How can a small protein grip a surface where oily side chains lie among polar and charged ones? This site on the symmetrical bis(5'-nucleosyl)-tetraphosphatase of Bacillaceae mixes methionine, leucine and phenylalanine with histidines, amides and basic residues. Covering nonpolar surface is generally favorable, but polar groups that lose their water need new partners.

The target's sequence is: MYSLKQAEAFVAPKLTEARMTHTLGVVETAVELAERYSEDKDKTAFAAMLHDCAKCIPPDEQKQYMLDHNIGHDLLHFHHNTWHAVVGADLVRTQFAIEDDRVLYAIRYHTTGRQGMTTLEKIIFLADYIEPNRKFDGVDDVRDLAEKSLDAAIIKAMANTITMLVNTHQTVVPDTFFAYNDVLFQRKSKV

The starting minibinder, 63 residues long, is: MSSDFYAGLALAAADPSTPDGDLRMLAVLFFDGSDPDDNSEALARMSIDEIRERLRRAAEREQ

Backbone model:
Amino acid sequence: MYSLKQAEAFVAPKLTEARMTHTLGVVETAVELAERYSEDKDKTAFAAMLHDCAKCIPPDEQKQYMLDHNIGHDLLHFHHNTWHAVVGADLVRTQFAIEDDRVLYAIRYHTTGRQGMTTLEKIIFLADYIEPNRKFDGVDDVRDLAEKSLDAAIIKAMANTITMLVNTHQTVVPDTFFAYNDVLFQRKSKV
Amino acid sequence: MSSDFYAGLALAAADPSTPDGDLRMLAVLFFDGSDPDDNSEALARMSIDEIRERLRRAAEREQ
Repeated sequence: MYSLKQAEAFVAPKLTEARMTHTLGVVETAVELAERYSEDKDKTAFAAMLHDCAKCIPPDEQKQYMLDHNIGHDLLHFHHNTWHAVVGADLVRTQFAIEDDRVLYAIRYHTTGRQGMTTLEKIIFLADYIEPNRKFDGVDDVRDLAEKSLDAAIIKAMANTITMLVNTHQTVVPDTFFAYNDVLFQRKSKV
Repeated sequence: MSSDFYAGLALAAADPSTPDGDLRMLAVLFFDGSDPDDNSEALARMSIDEIRERLRRAAEREQ
């Protein structure tokens, strides 16, 4: 059972007002995408509400959590803004006794993507990128694509993200390249 | 945060050739949700000089 009310009750005391505003925008956008692309709306809303549940935990505490629970080894050498997805997925697994990997992976991989993303994972990643409060350059182009093709929007968002990271002298988590390549290959095979 | 992230953040703050849109997106990734002034709408209203200063301050705190 994926109760949005229970998800909101769990996450609201953990987030700042600004982060909660973003989260509600992601829920709204993700449900719209779920309707458009035939995904489970209850599961989608639940994952979206919880996707940032660890975001307001200080980075040092997130790192310690990952070390203590032996999770996220692949991300420890990368930017800490990827760590909350690891910690958050584990908190959700424990809090809600979740055994369904689709929900947990949608949270775990919402910052980086991965090779073989499900529709749910793509929706949460994309909603996080395009929700109404996002104001960065190029976001409207991705929003326009999202109305037409989930995969085209993902490809554009990941291309923009990889380009931004390189241009700003940041590392790129390998999963992001694998995700980009995988969706691009799927897109080309459909054309 | 490793010293590699610190160096990259300082480089991003200093590099005049970095497209403004890339700097804004980086700021969103680093600062969105940390306080009321760092949400996406507030970050969109900041000048690029303000964004570069925020990135520089963040890089200094990692030392």

Every structure and outcome here comes from computing and comparing predicted complexes, not from measurement. Mutations are always in the binder, and target residues are identified as such.

## Candidate 1

Would V28Y+D32A hurt how this binder sticks to the target?

No, it is predicted to have little effect, and the starting design stays. In helix 2, Y28 rests on target F136, whereas valine lies against target R134. In the following loop, alanine gives up D32's salt bridge to target R134 and backbone hydrogen bond to target R19. The new packing may offset these losses.

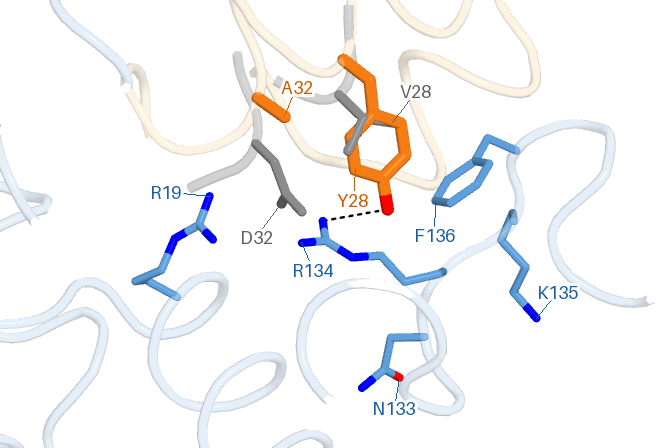
V28Y+D32A is shown near target R19, R134 and F136, with old side chains gray, new ones orange and target residues blue. Dashes in these pictures mark polar contacts in a single prediction; the text goes by what most predictions agree on, which may be fewer bonds.

## Candidate 2

Compared with the best design so far, does G21S+M25P improve binding?

No, predicted binding declines sharply, and the pair is dropped. M25 in helix 2 normally nestles against target Y129, F136, T161 and M164, while G21 only grazes target D137. The variant cannot be placed reliably. Proline probably disrupts both the helix and its packing, though serine may contribute.

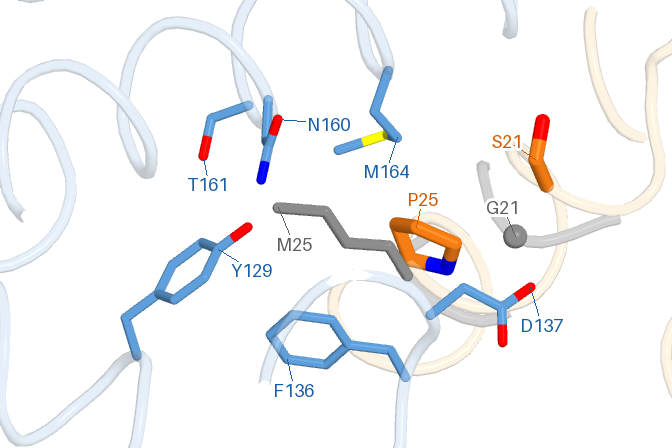
G21S+M25P is laid onto the earlier pose near target Y129, F136, D137, T161 and M164.

## Candidate 3

Is binding preserved, improved or reduced following F30Y?

It is predicted to be preserved, so the starting design stays. F30 in helix 2 leans on target H79, whereas tyrosine only brushes target H79 and H80, and binder M25 loses contact with target F136. The added hydroxyl seems tolerated here without offering anything.

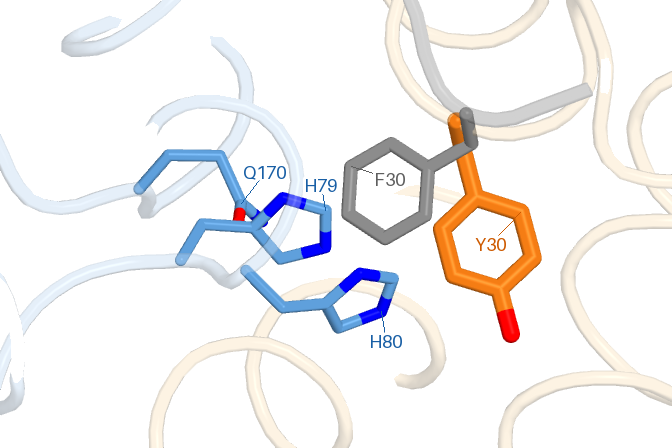
F30Y appears beside target H79, H80 and Q170.

## Candidate 4

Does A12V+D22Y enhance binding to the target?

No, it greatly reduces predicted binding and is set aside. A12 in helix 1 sits against target T168, while D22 in helix 2 touches target M164 and hydrogen-bonds to target N167. No dependable pose emerges for the variant. Crowding and loss of that hydrogen bond are both plausible causes.

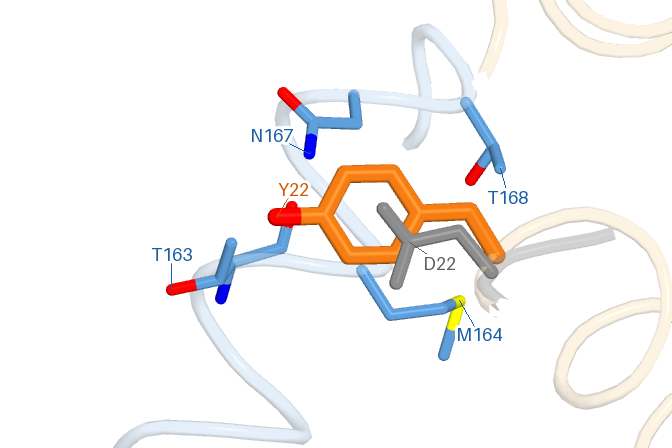
D22Y is overlaid on the earlier pose near target M164, N167 and T168.

## Candidate 5

Is G8S+L29I a gain, a loss or neutral for binding?

It is computed to be neutral and is not kept. Serine in helix 1 retains G8's backbone hydrogen bond to target Q170 and adds one through its side chain. In helix 2, isoleucine skims target K55, N81 and M164, just as leucine does. The extra bond may merely replace one to water.

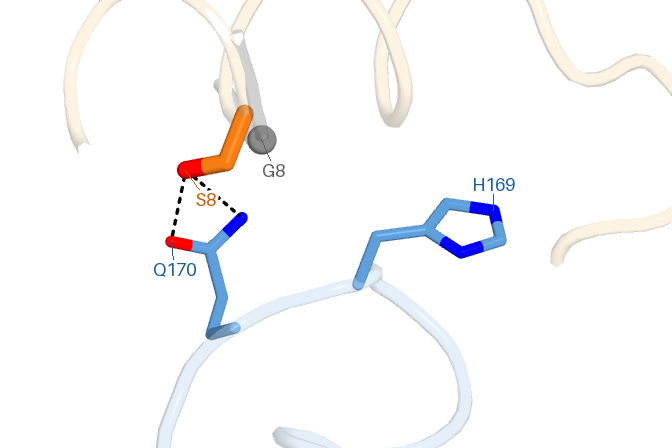
G8S is drawn with target H169 and Q170.

## Candidate 6

Would L9E+D15N weaken the binder's hold?

Yes, it is predicted to, so the starting design remains. L9 in helix 1 hardly reaches target Q170, while loop residue D15 hydrogen-bonds to target H169. The variant's placement is uncertain. Glutamate may be poorly accommodated in a leucine's place, or asparagine may be a weaker partner for the histidine.

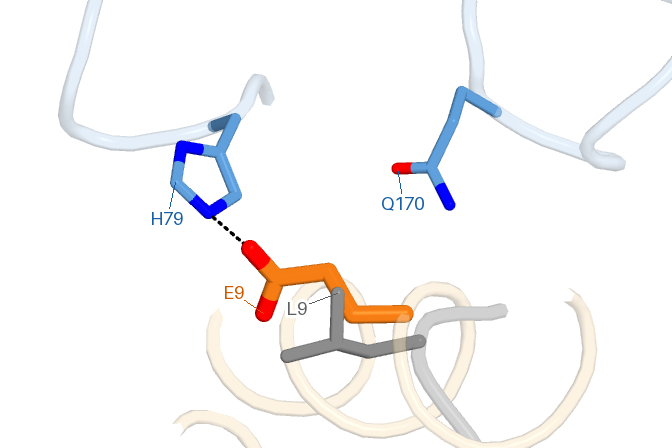
L9E is shown near target H79 and Q170.

## Candidate 7

Does the M25I+L26F version bind better than the best design so far?

No, modelled binding falls steeply, and neither mutation is kept. The original helix 2 residues both press on target M164, with L26 also meeting target T168 and Q170. The variant finds no convincing pose. Both replacements remain hydrophobic, which suggests that this patch is sensitive to shape.

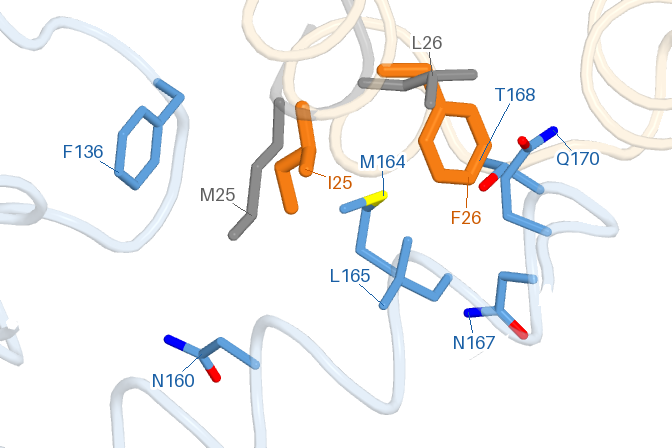
M25I+L26F is placed on the earlier pose among target F136, M164, T168 and Q170.

## Candidate 8

Does F5L+D32R preserve, improve or reduce binding?

It is expected to reduce binding and is discarded. F5 in helix 1 lies against target H77, F78, H79 and T171, and D32 pairs with target R134. Without a trustworthy pose, the cause stays open: leucine may cover less surface, and arginine may be repelled by target R19 and R134.

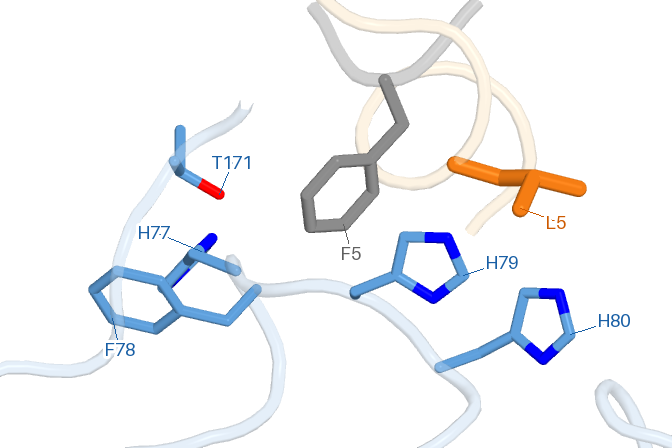
F5L appears with target H77, F78, H79, H80 and T171.

## Candidate 9

Does S2D+L29W strengthen binding?

Yes, it strengthens predicted binding, and both mutations carry forward. Where L29 makes only glancing contact, tryptophan settles against target H79, N81, M164 and L165, with a backbone hydrogen bond to that asparagine. Binder S40 also gains a hydrogen bond to the backbone of target K135. Position 2 has no lasting target contact before or after, so the large ring filling spare room is the likelier explanation, although it is not tested alone.

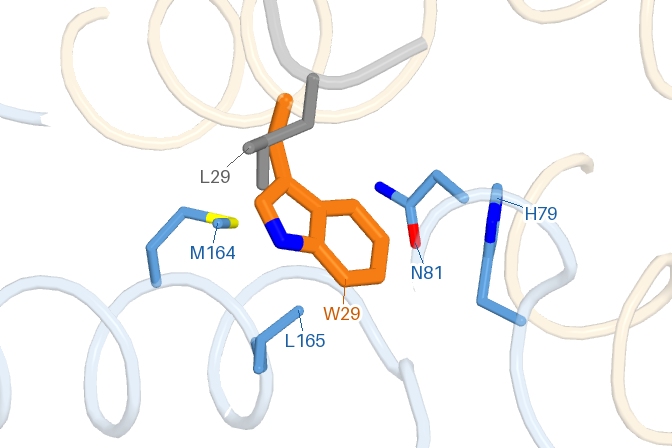
L29W is shown among target H79, N81, M164 and L165.

## Candidate 10

Does D22L+F30T count as a gain, a loss or neutral?

It is a large predicted loss, so candidate 9 stands. Leucine cannot reproduce D22's side-chain hydrogen bond to target N167, and threonine removes a ring that now lightly touches target H80 and N81. The variant has no reliable placement, and either mutation could be responsible.

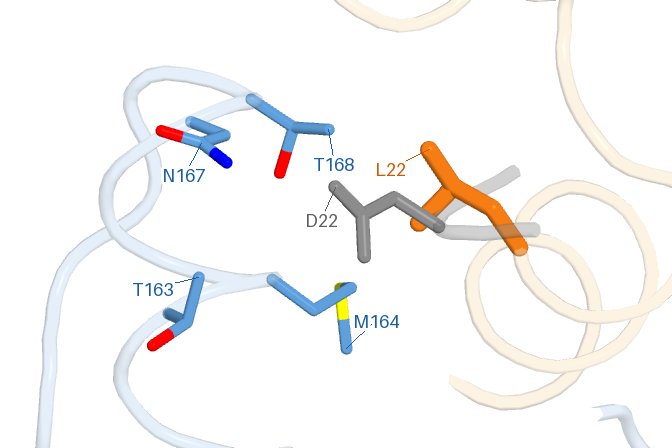
D22L is drawn near target M164, N167 and T168.

## Candidate 11

Would T18I+V28D hurt the binder's grip?

No, it is predicted to help greatly, making this the best design so far. Loop residue I18 rests on target T168, which threonine scarcely reaches. D28 keeps valine's contact with target F136 and adds a salt bridge to target R134. Closer packing and charge pairing may both contribute, outweighing the lost backbone hydrogen bond between binder D32 and target R19.

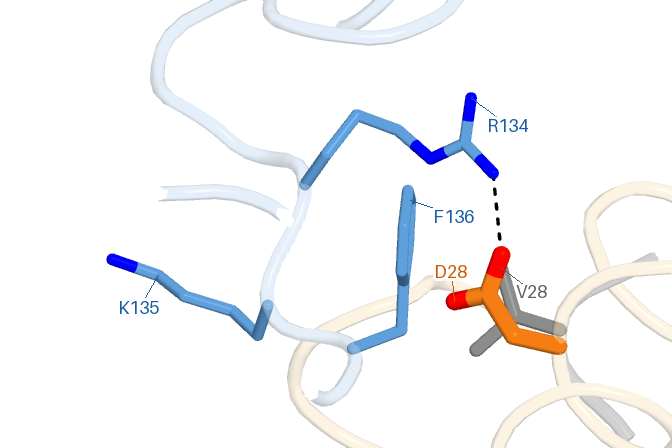
V28D appears beside target R134, K135 and F136.

## Candidate 12

Against the best design so far, does F30H+R61N improve binding?

No, computed binding declines, and candidate 11 stays. Histidine touches and hydrogen-bonds to target H79, which F30 only skims, while position 61 in helix 4 has no steady target contact either way. Binder D32 regains its backbone bond to target R19, but binder D32 and S40 both let go of target R134, which may cost more than the new bonds provide.

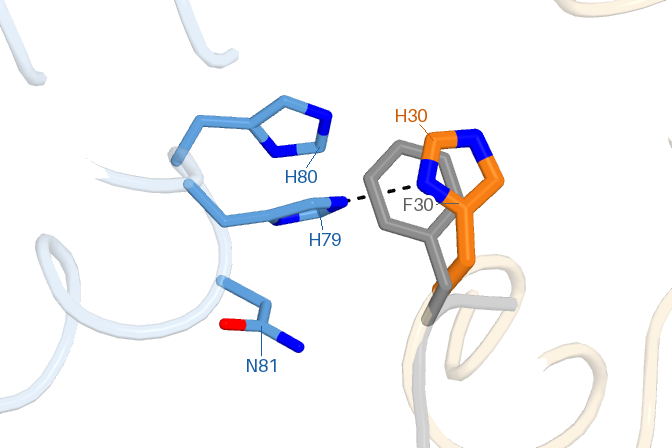
F30H is shown with target H79, H80 and N81.

## Candidate 13

Is binding preserved, improved or reduced after A12Y?

It is greatly reduced in the prediction, so alanine stays. Tyrosine still meets target T168 and adds packing and a hydrogen bond with target H169. However, binder L11 loses that histidine, binder G8 loses its bond to target Q170, and binder F5 leaves target H80. The bulky ring probably disturbs how helix 1 sits.

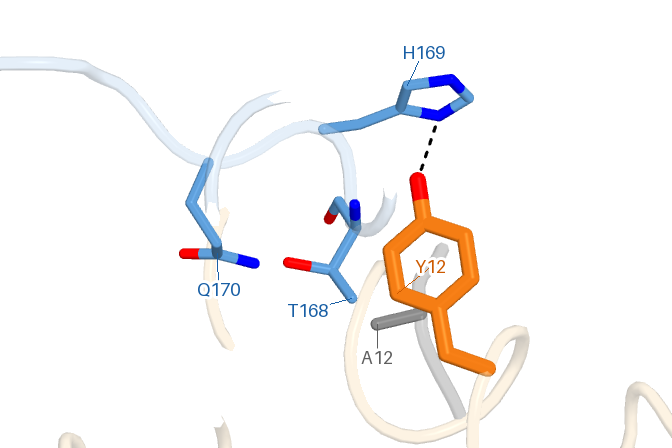
A12Y is drawn beside target T168, H169 and Q170.

## Candidate 14

Does the D28E+P36Q variant enhance binding?

No, it lowers predicted binding and is not adopted. Glutamate keeps aspartate's salt bridge to target R134 and contact with target F136, but glutamine loses the contact that loop residue P36 makes with target T16. That loss, a looser loop or the longer acid's flexibility could each matter.

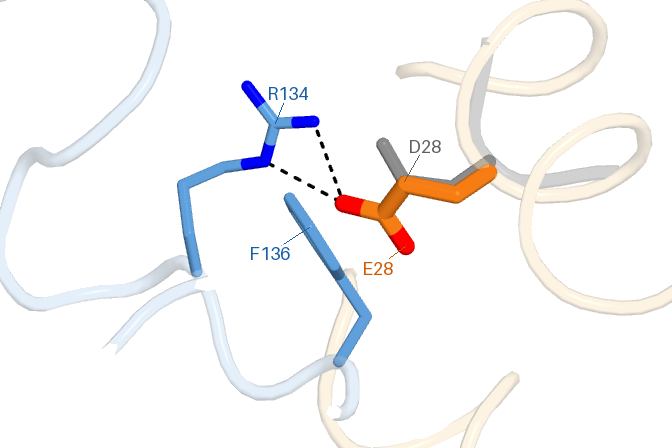
D28E appears with target R134 and F136.

## Candidate 15

Is R24H best described as a gain, a loss or neutral?

It is a predicted gain and is carried forward. R24 in helix 2 only grazes target D137, and histidine has no persistent target contact. Binder D32 also loses its salt bridge to target R134. The contacts do not explain this improvement.

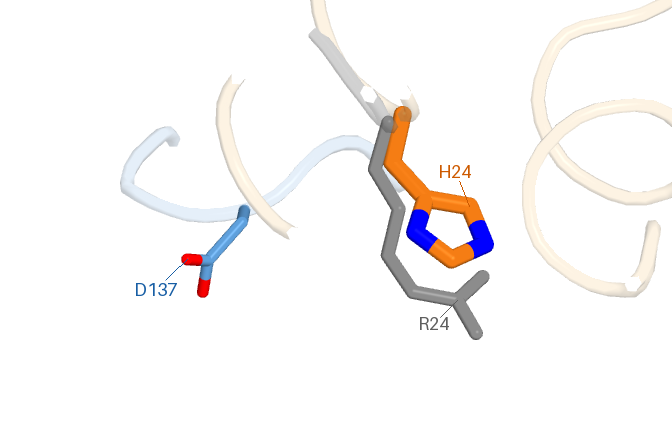
R24H is shown near target D137.

## Candidate 16

Would I18V+F30A loosen the binder's attachment?

Yes, it is expected to, so candidate 15 remains. Valine barely reaches target T168, where isoleucine sits snugly, and alanine gives up F30's packing against target H79 and H80. Contacts also rearrange near the binder's N terminus. Trimming both side chains probably leaves the interface less well filled.

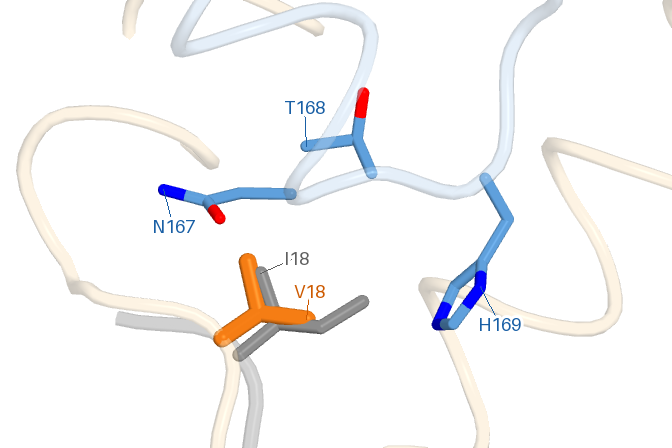
I18V is drawn with target N167, T168 and H169.

## Candidate 17

Relative to the best design so far, is binding improved by L26I+F30Y?

No, it is modelled as far weaker, and the pair is dropped. I26 keeps target M164 and T168 but loses target Q170, while Y30 keeps target H79 but loses target H80. Binder W29 also stops packing against target N81. Since F30Y alone is neutral in the starting design, suspicion falls on isoleucine's branching near the backbone, though the surrounding design now differs.

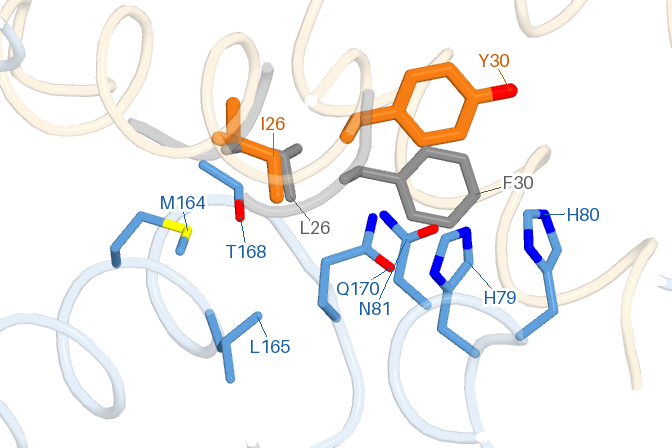
L26I+F30Y appears among target H79, H80, N81, M164, T168 and Q170.

## Candidate 18

Does D4L+F30Q leave binding preserved, improved or reduced?

Predicted binding is sharply reduced, and neither mutation is retained. Position 4 in helix 1 has no stable target contact with either side chain, while glutamine abandons F30's hold on target H79 and H80. The binder shifts, and its G8 loses the bond to target Q170. The ring may help seat the binder, but an effect of D4L cannot be excluded.

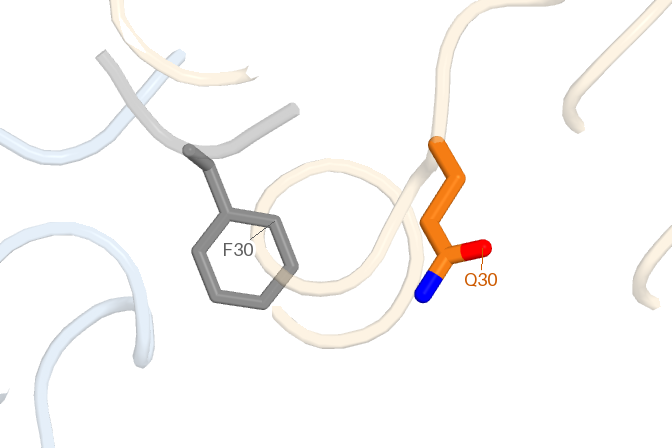
F30Q is shown with the old binder laid onto the new pose and no target residue close enough to draw.

## What the target asks of a binder

Which design comes out best overall?

Candidate 15, carrying S2D+T18I+R24H+V28D+L29W, is predicted to bind far better than the start, with a confidently modelled interface.

Its sequence is: MDSDFYAGLALAAADPSIPDGDLHMLADWFFDGSDPDDNSEALARMSIDEIRERLRRAAEREQ

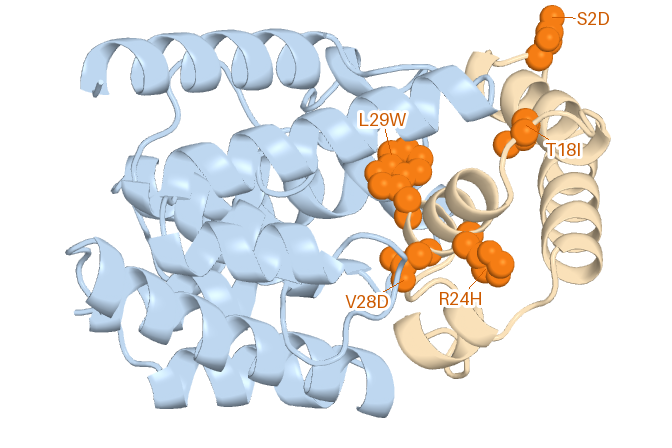
The final complex shows the target in pale blue and the binder in pale orange, with side chains that differ from the start as orange spheres.

What do the predictions favor at this site?

They favor a closely fitted hydrophobic center on binder helix 2: M25 and L26 against target M164, a large aromatic W29 reaching target H79, N81 and L165, and F30 beside target H79 and H80. Around it, they favor acids with partners: binder D22 with target N167, binder D28 with target R134, and binder D15 with target H169.

Along helix 1 and the next loop, the favored binder has an aromatic F5 against target F78, H79 and H80, small residues at positions 8 and 12, and a nonpolar I18 on target T168. Histidine is preferred to arginine at binder position 24, for reasons that remain unclear.

The predictions argue against bulk at binder position 12. More tentatively, because these mutations come in pairs, they disfavor proline or reshaped side chains at 25 and 26, replacing the acid at 22, and small or polar substitutes for the six-membered ring at 30. An added hydrogen bond does not by itself promise better predicted binding, especially when neighboring contacts are lost.